Interviewer: What is the target?

Designer: An actinomycete heme oxygenase, an enzyme that opens heme to make biliverdin. The binder is a 65-residue minibinder.

Interviewer: Here is the target sequence: MSQSPTDLETVPLSTALREHTADAHARAEESPFMADLLAGRLGTEALVALLAQSLPIYAALEDACGVHAGDPVLAPLLDPRLERTPALRADLAAQAAAGCRFDTVLPAAEAYAAELATLGPAGLLAHHYVRYLGDLSGGQIIARLTQRHYGTDPAVLTFYAFDIEKPKTYKDRYRTTLDTLPLTAAQRAETLAAAARGFELNRWLFDELHQRFHP

And the starting binder: MEEELSPEDQKAIEKLLKFYFENNDDIVDLLEKVGISASTFIRLLFYYSEDEIYKELKKIKKKNS

Predicted complex (target, then binder):
């Protein structure tokens, strides 16, 4: 019988992610585009543009996660119920049928999608965290606000709807799972840097959307 | 522990959290009563559990008082 010395001084990954991303996350959330969208100062066209940019990003993320689906750093978080690509395609098709479309993929979204395609499991873990924990946290609020401000039919905004009965409990388990992942020190550093980078890519996208959509 | 807030402020925070966790009330009015933007509330929801977020919201409301 043996018990290795454990590094009890290691900060849990969920705490390290929070501390390491706080500044970049705040900068992304303070973007004029998102503030305007959620305050009702834009319109359905701006929401559709955001969804149109989101599609290539989630497609790239979900494809890359599929390539690495067996990796023990990433696999415990992978869940088909989180995947957004089918919902984004359906939502955009419904909006296009109603006469609202945005056919351009902005440089920030192209760069984001291209970067995701190059990542290994530790980098993908970071972007999984940034995108899906964010969607589970904010999606219900965003959907409700856009519904009230722009009249968006919930039936054609399924991107923010998850087939998860208790999202609060799911998010708690997600954070607990982060703290048990078998990251090396190098992978941990990579995950922390990539998560901060993910919020910076989101802010870059929001800045490009703001140049197109402002009150 | 942080019982300095008025009963009205405490009730507003509790209703906002009830909306998020139960999805029952008008989010626009609740965010305004607490004095927090939707973006800030979403960021708190990202990082914090139910017990933690109540404490964080009380800190924000005290700053805005």
């Amino acid at each position: 019988m043996s018990q290795s010395p454990t590094d009890l001084e290691t900060v849990p990954l969920s705490t390290a992610l929070r501390e390491h991303t706080a500044d970049a996350h705040a900068r992304a959330e303070e973007s004029p585009f998102m503030a305007d969208l959620l305050a009702g100062r834009l319109g359905t066209e701006a929401l559709v543009a955001l969804l149109a940019q989101s599609l290539p990003i989630y497609a790239a993320l979900e494809d890359a996660c599929g390539v690495h689906a067996g990796d023990p750093v990433l696999a415990p978080l992978l869940d088909p119920r989180l995947e957004r690509t089918p919902a984004l395609r359906a939502d955009l098709a419904a909006q296009a049928a109603a006469g609202c479309r945005f056919d351009t993929v902005l440089p920030a979204a192209e760069a984001y999608a291209a970067e995701l395609a190059t990542l290994g499991p530790a980098g993908l873990l970071a972007h999984h965290y940034v995108r899906y924990l964010g969607d589970l946290s904010g999606g219900q609020i965003i959907a409700r606000l856009t519904q009230r401000h722009y009249g968006t039919d919930p039936a054609v905004l399924t991107f923010y709807a998850f087939d998860i009965e208790k999202p609060k409990t799911y998010k708690d388990r997600y954070r607990t799972t982060l703290d048990t992942l078998p990251l090396t020190a190098a992978q941990r550093a990579e995950t922390l840097a990539a998560a901060a980078r993910g919020f910076e890519l989101n802010r870059w996208l929001f800045d490009e959307l703001h140049q197109r959509f402002h009150p | 522990m942080e019982e300095e807030l008025s009963p009205e402020d405490q009730k507003a925070i509790e209703k906002l959290l009830k909306f998020y966790f139960e999805n029952n009330d008008d989010i626009v009015d609740l965010l305004e009563k607490v004095g927090i933007s939707a973006s800030t509330f979403i960021r708190l929801l990202f990082y914090y559990s139910e017990d933690e977020i109540y404490k964080e919201l009380k800190k924000i409301k005290k700053k805005n008082s």

Where is the site?

Designer: On target helices, where hydrophobic residues such as Val130, Leu133 and Phe199 are accompanied by basic ones, including Arg18, Arg144 and Lys168. All structures and binding effects here are computed, not measured. Each variant mutates the reference, the best binder so far.

Interviewer: Is Ser39Gln + Leu45Met + Phe46Ile + Tyr48His predicted to harm binding?

Designer: Yes, likely severely. No reliable pose emerges. Losing the binder's Phe46 ring, which touches six target residues, may matter, but four mutations share the blame.

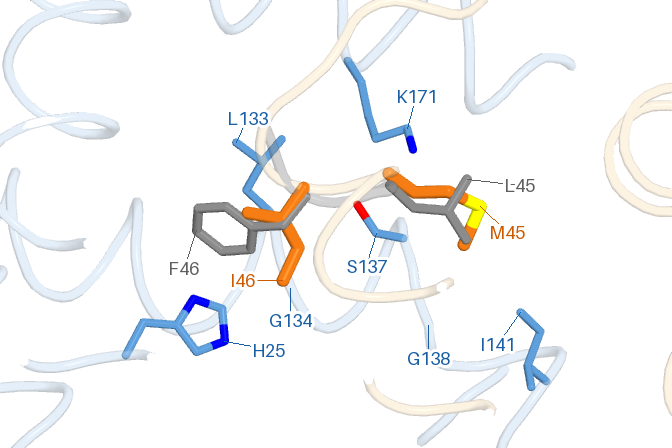
Phe46Ile and Leu45Met near target His25, Leu133 and Ser137, with old side chains gray, new ones orange and target residues blue. Here and below, any dashes link polar atoms that lie close in one sampled model; the text goes by what most predictions agree on, which may be fewer bonds.

Interviewer: Would Asn23Gly + Asn24Ser + Arg43Val + Leu45Ala be expected to raise or lower binding?

Designer: Raise it, most likely, so this becomes the reference. In the binder's loop, Gly23 and Ser24 gain backbone hydrogen bonds to target Arg144. On its third helix, Val43 still packs against target His25 and Glu29, while Ala45 keeps its backbone bonds. Smaller side chains may let the binder settle closer.

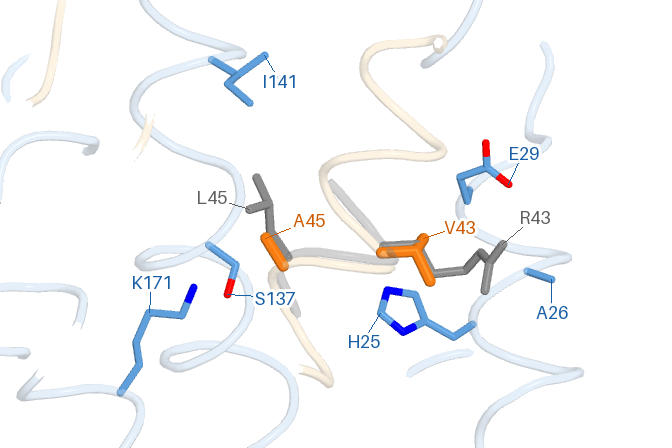
Leu45Ala and Arg43Val near target His25, Glu29 and Ser137.

Interviewer: Characterise the outcome of Gly23Asn + Ser39Gly.

Designer: Impaired binding is predicted. Position 23 trades its backbone bond to target Arg144 for packing on Gln140, and position 39 nearly loses target Glu29. Either could contribute.

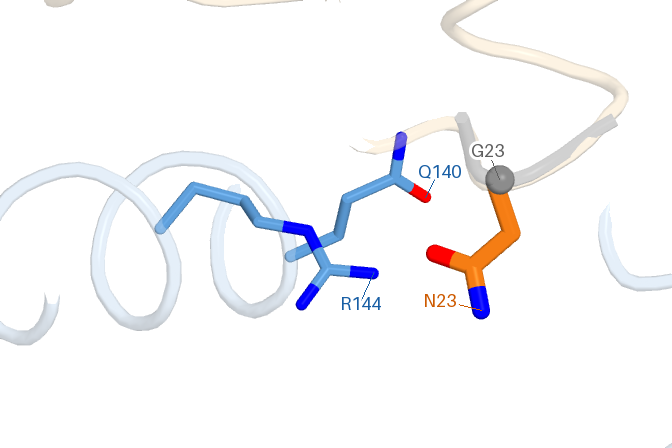
Gly23Asn beside target Gln140 and Arg144.

Interviewer: What happens with Tyr20Leu + Ala45Trp?

Designer: Predicted binding weakens. In the first helix, Tyr20 hydrogen-bonds to target Ser137, Gln140 and Lys171; leucine, lacking ring and hydroxyl, holds no lasting contact. Bulky Trp45 gains a bond to target Leu136 but loses those to Ser137 and Arg175.

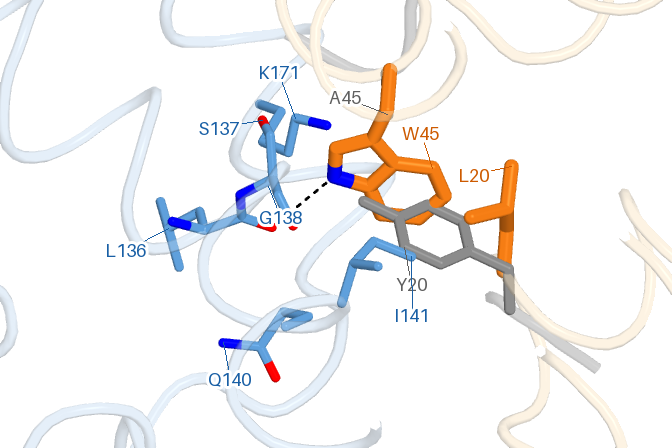
Ala45Trp and Tyr20Leu near target Leu136, Ser137 and Lys171.

Interviewer: Is Gly23Ala + Phe46Met + Tyr47Gly + Glu50Leu a predicted gain-of-binding variant?

Designer: No, a large loss is predicted, with no dependable pose. Two interface rings and a salt bridge to target Lys168 go at once, so their costs can't be separated.

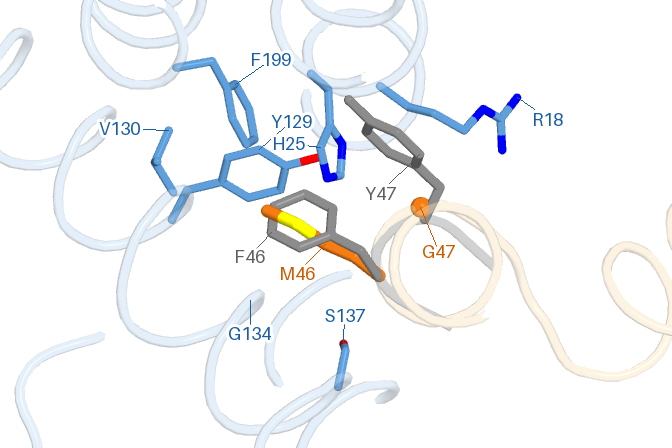
Phe46Met and Tyr47Gly near target Arg18, His25 and Phe199.

Interviewer: Is Asp25Trp + Leu31Glu + Ala45Asp + Phe46His likely to be harmful?

Designer: Yes, likely harmful. Asp45 gains a salt bridge to target Lys171, but Trp25 loses one to Arg144, and Glu31 gives up hydrophobic contact with Ile141. The smaller, more polar His46 no longer reaches target Phe199.

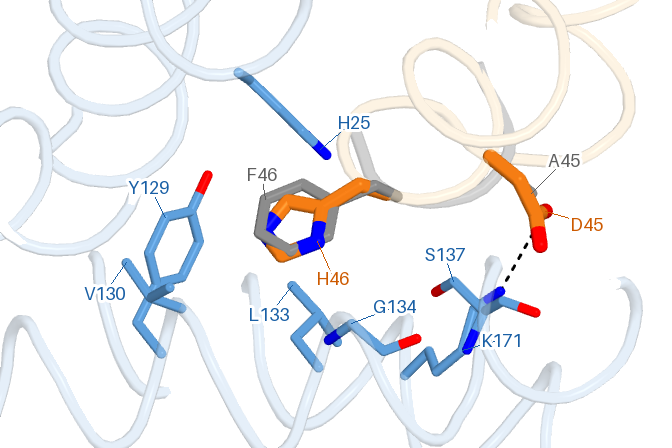
Phe46His and Ala45Asp near target Tyr129, Leu133 and Lys171.

Interviewer: Is Asp25Asn + Tyr48Phe predicted to raise or lower binding?

Designer: Raise it, most likely, and both are carried forward. Asn25 replaces the salt bridge to target Arg144 with a hydrogen bond and packing. Phe48 keeps tyrosine's contacts with target Arg18 and Arg175, so the hydroxyl seems dispensable. The contacts don't clearly explain the gain.

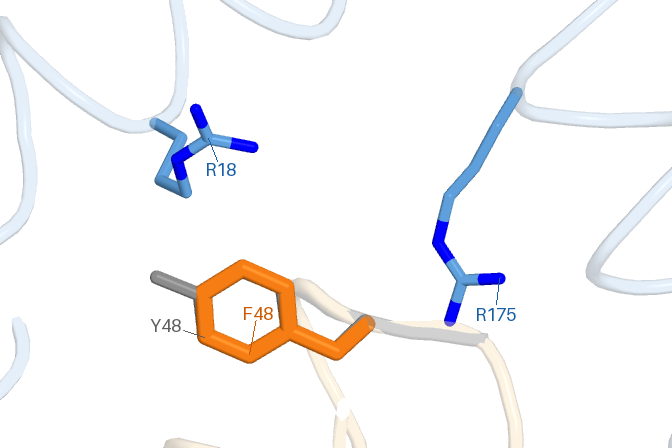
Tyr48Phe beside target Arg18 and Arg175.

Interviewer: How would you characterise Ser39Asn + Phe46Leu?

Designer: Greatly impaired binding, by prediction. Of phenylalanine's six packing partners, Leu46 keeps only target Leu133, and Asn39 merely grazes the target. This pocket probably needs a broad ring as well as hydrophobicity.

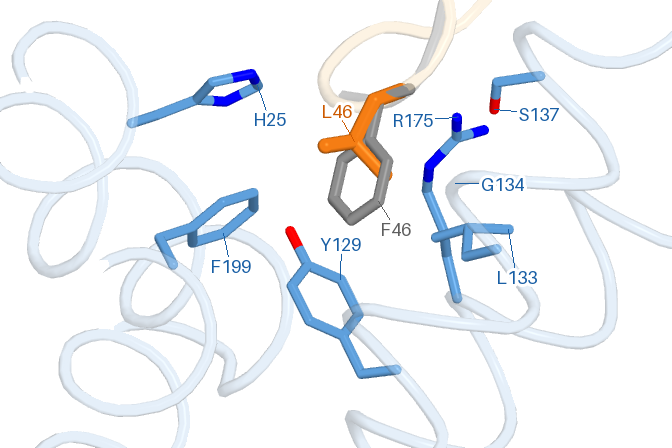
Phe46Leu near target His25, Leu133 and Phe199.

Interviewer: What happens if we go with Tyr20His + Val43Gln + Tyr47Glu?

Designer: Predicted binding gets much weaker. His20 loses the tyrosine's hydrogen bonds, and Gln43 shifts from target Glu29 to Ala26. Glu47 still bonds to target His25, but loses Thr21 and much of the ring's packing.

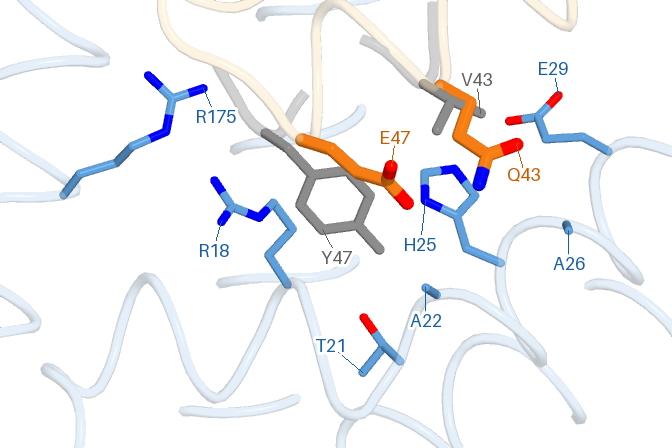
Tyr47Glu and Val43Gln near target Thr21, His25 and Glu29.

Interviewer: Does Phe21Tyr + Asn25Pro + Ile42Met count as a gain in modelled binding?

Designer: Yes, a predicted gain, making it the reference. Met42 adds target Ile142 to its contacts with Gly138 and Ile141, perhaps through its longer reach. Tyr21 stays against target Lys168, and Pro25 largely releases Arg144. The binder's Glu32 also gains a salt bridge to target Arg148. No mutation can be credited alone.

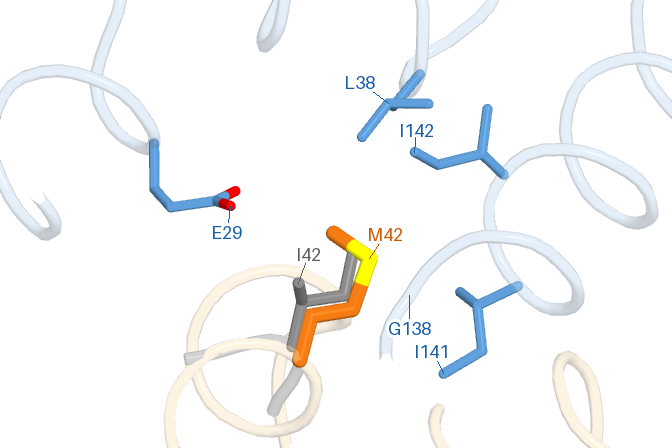
Ile42Met beside target Gly138, Ile141 and Ile142.

Interviewer: Is Asp29Gln + Glu50His likely to hurt?

Designer: Yes, likely so. The binder's second and fourth helices each lose a salt bridge, to target Arg148 and Lys168 respectively. Those positive charges appear to favor acidic partners.

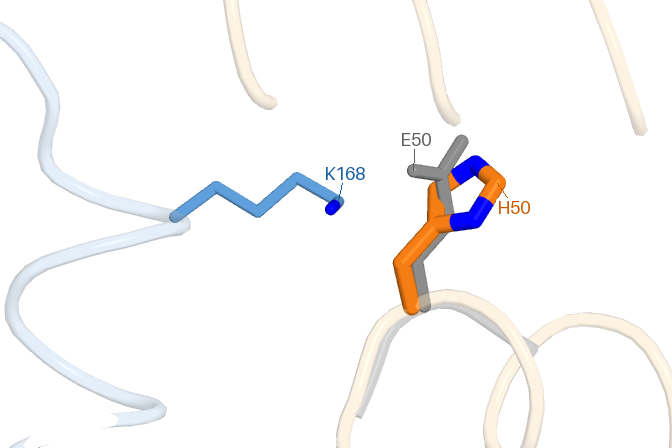
Glu50His beside target Lys168.

Interviewer: Would Tyr21Glu + Ala45Ser + Glu50Trp be expected to raise or lower binding?

Designer: Lower it sharply, most likely. Glu21 and Ser45 add hydrogen bonds to target Lys168 and Lys171, but Trp50 cannot keep the Lys168 salt bridge. The contacts don't explain so large a drop.

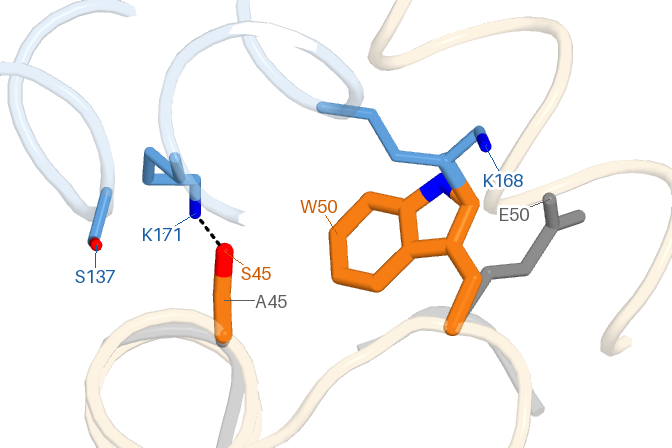
Ala45Ser and Glu50Trp near target Ser137, Lys168 and Lys171.

Interviewer: Characterise Gly23Tyr + Val43Asn + Tyr47Asn + Ser49Tyr.

Designer: Badly impaired binding is predicted, without a trustworthy pose. Removing the binder's Tyr47 from target Arg18, Thr21 and His25 is one plausible cause among several.

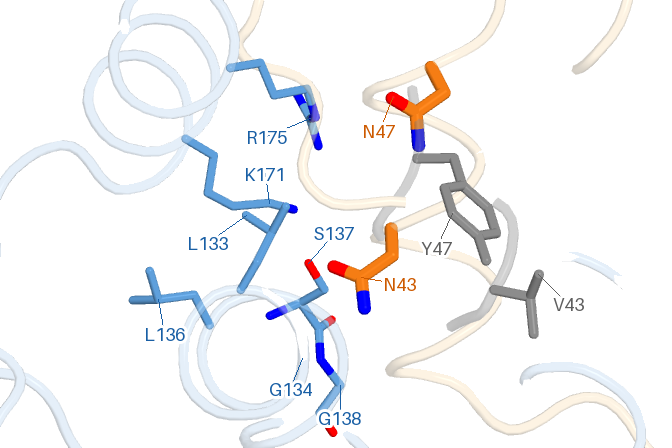
Tyr47Asn and Val43Asn laid onto the reference's pose, with target Leu133, Ser137 and Arg175.

Interviewer: What happens with Ser39Gly + Ser49Asn?

Designer: Predicted binding is roughly unchanged, so the reference stays. Before and after, position 39 only brushes target Glu29, and position 49 target Asp172 and Arg175. There seems little to lose.

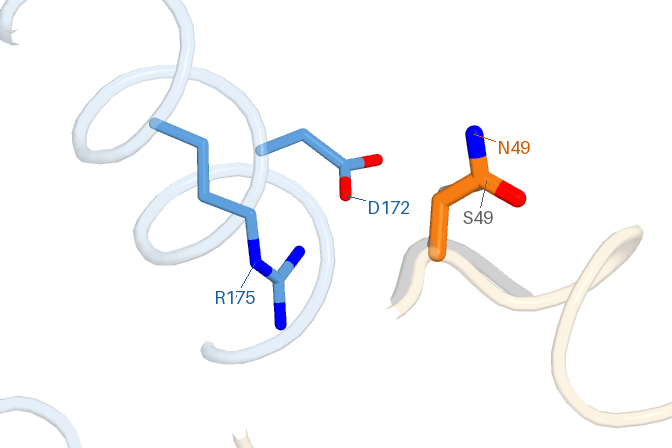
Ser49Asn near target Asp172 and Arg175.

Interviewer: Should Ala45Phe + Tyr47Phe be considered a predicted gain-of-binding variant?

Designer: No, it is predicted to lose heavily. Phe47 still packs but, without a hydroxyl, loses the hydrogen bonds to target Thr21 and His25. Phe45 keeps its backbone bonds, though its added bulk could also contribute.

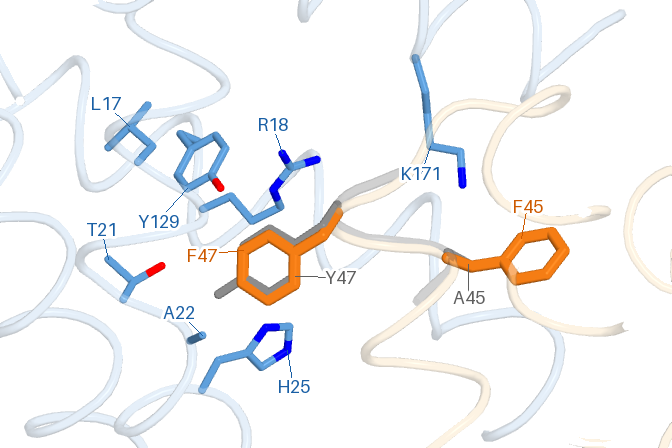
Tyr47Phe and Ala45Phe near target Thr21, His25 and Lys171.

Interviewer: Is Asp26Lys + Ile27Ser + Ile53Leu likely to be harmful?

Designer: No, likely neutral, and it isn't kept. Binder positions 26 and 53 have no lasting target contact either way, and position 27 stays marginal.

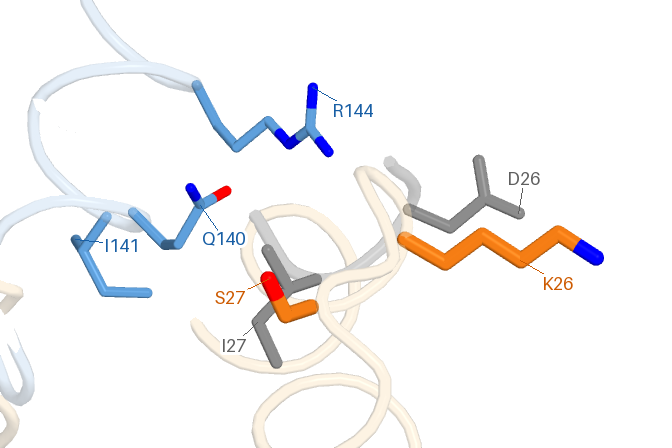
Ile27Ser and Asp26Lys near target Gln140, Ile141 and Arg144.

Interviewer: Is Ser39Asp + Tyr47Thr + Glu50Gln predicted to raise or lower binding?

Designer: Lower it greatly, most likely. Asp39 puts negative charge beside target Glu29, Thr47 keeps only Arg18, and Gln50 loses the Lys168 salt bridge.

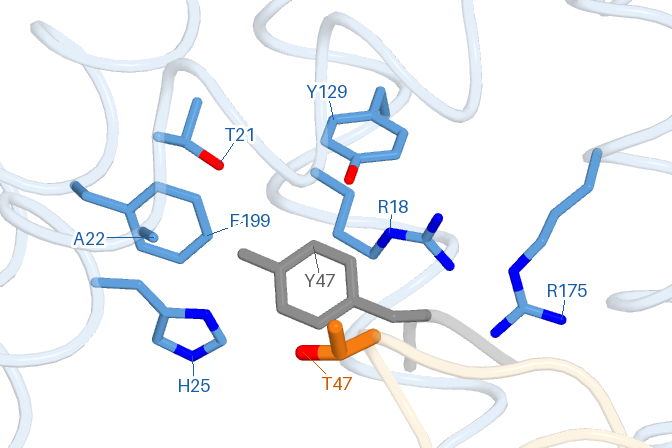
Tyr47Thr near target Arg18, Thr21 and His25.

Interviewer: Characterise Gly23Asn + Val34Leu + Lys63Ala.

Designer: Essentially unchanged binding is predicted, so the reference stands. Here Asn23 keeps the backbone bond to target Arg144 and adds a side-chain one, suggesting glycine isn't essential. Binder positions 34 and 63 make no persistent contact.

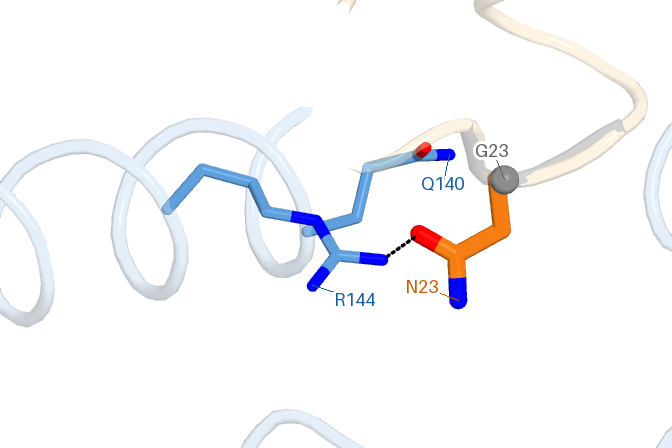
Gly23Asn near target Gln140 and Arg144.

Interviewer: Which design is best overall?

Designer: The one carrying Phe21Tyr + Asn23Gly + Asn24Ser + Asn25Pro + Ile42Met + Arg43Val + Leu45Ala + Tyr48Phe, predicted to bind far better than the start: MEEELSPEDQKAIEKLLKFYYEGSPDIVDLLEKVGISASTFMVLAFYFSEDEIYKELKKIKKKNS

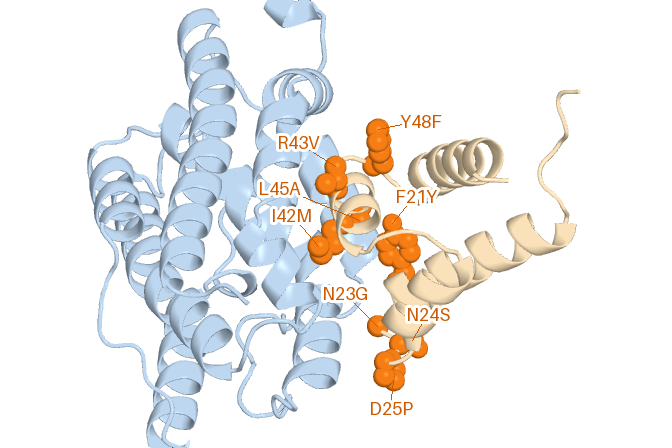
The whole final complex, with the target pale blue, the binder pale orange and side chains that differ from the start as orange spheres.

Interviewer: What does this target want from a binder?

Designer: The predictions favor three aromatic anchors: Phe46 among target Tyr129, Val130, Leu133 and Phe199; Tyr47 bonding to target Thr21 and His25; and Tyr20 bonding to target Ser137 and Lys171. Every variant replacing one fares worse, though always alongside other mutations.

Around them, they favor a small Ala45, a compact Val43, a hydrophobic Met42 against target Ile141 and Ile142, and a loop backbone that reaches target Arg144. Acidic residues at binder positions 29, 32 and 50 suit target Arg148 and Lys168. They disfavor shrinking the anchors, dropping those tyrosine hydroxyls, enlarging position 45, neutralising positions 29 and 50, or placing an acid beside target Glu29.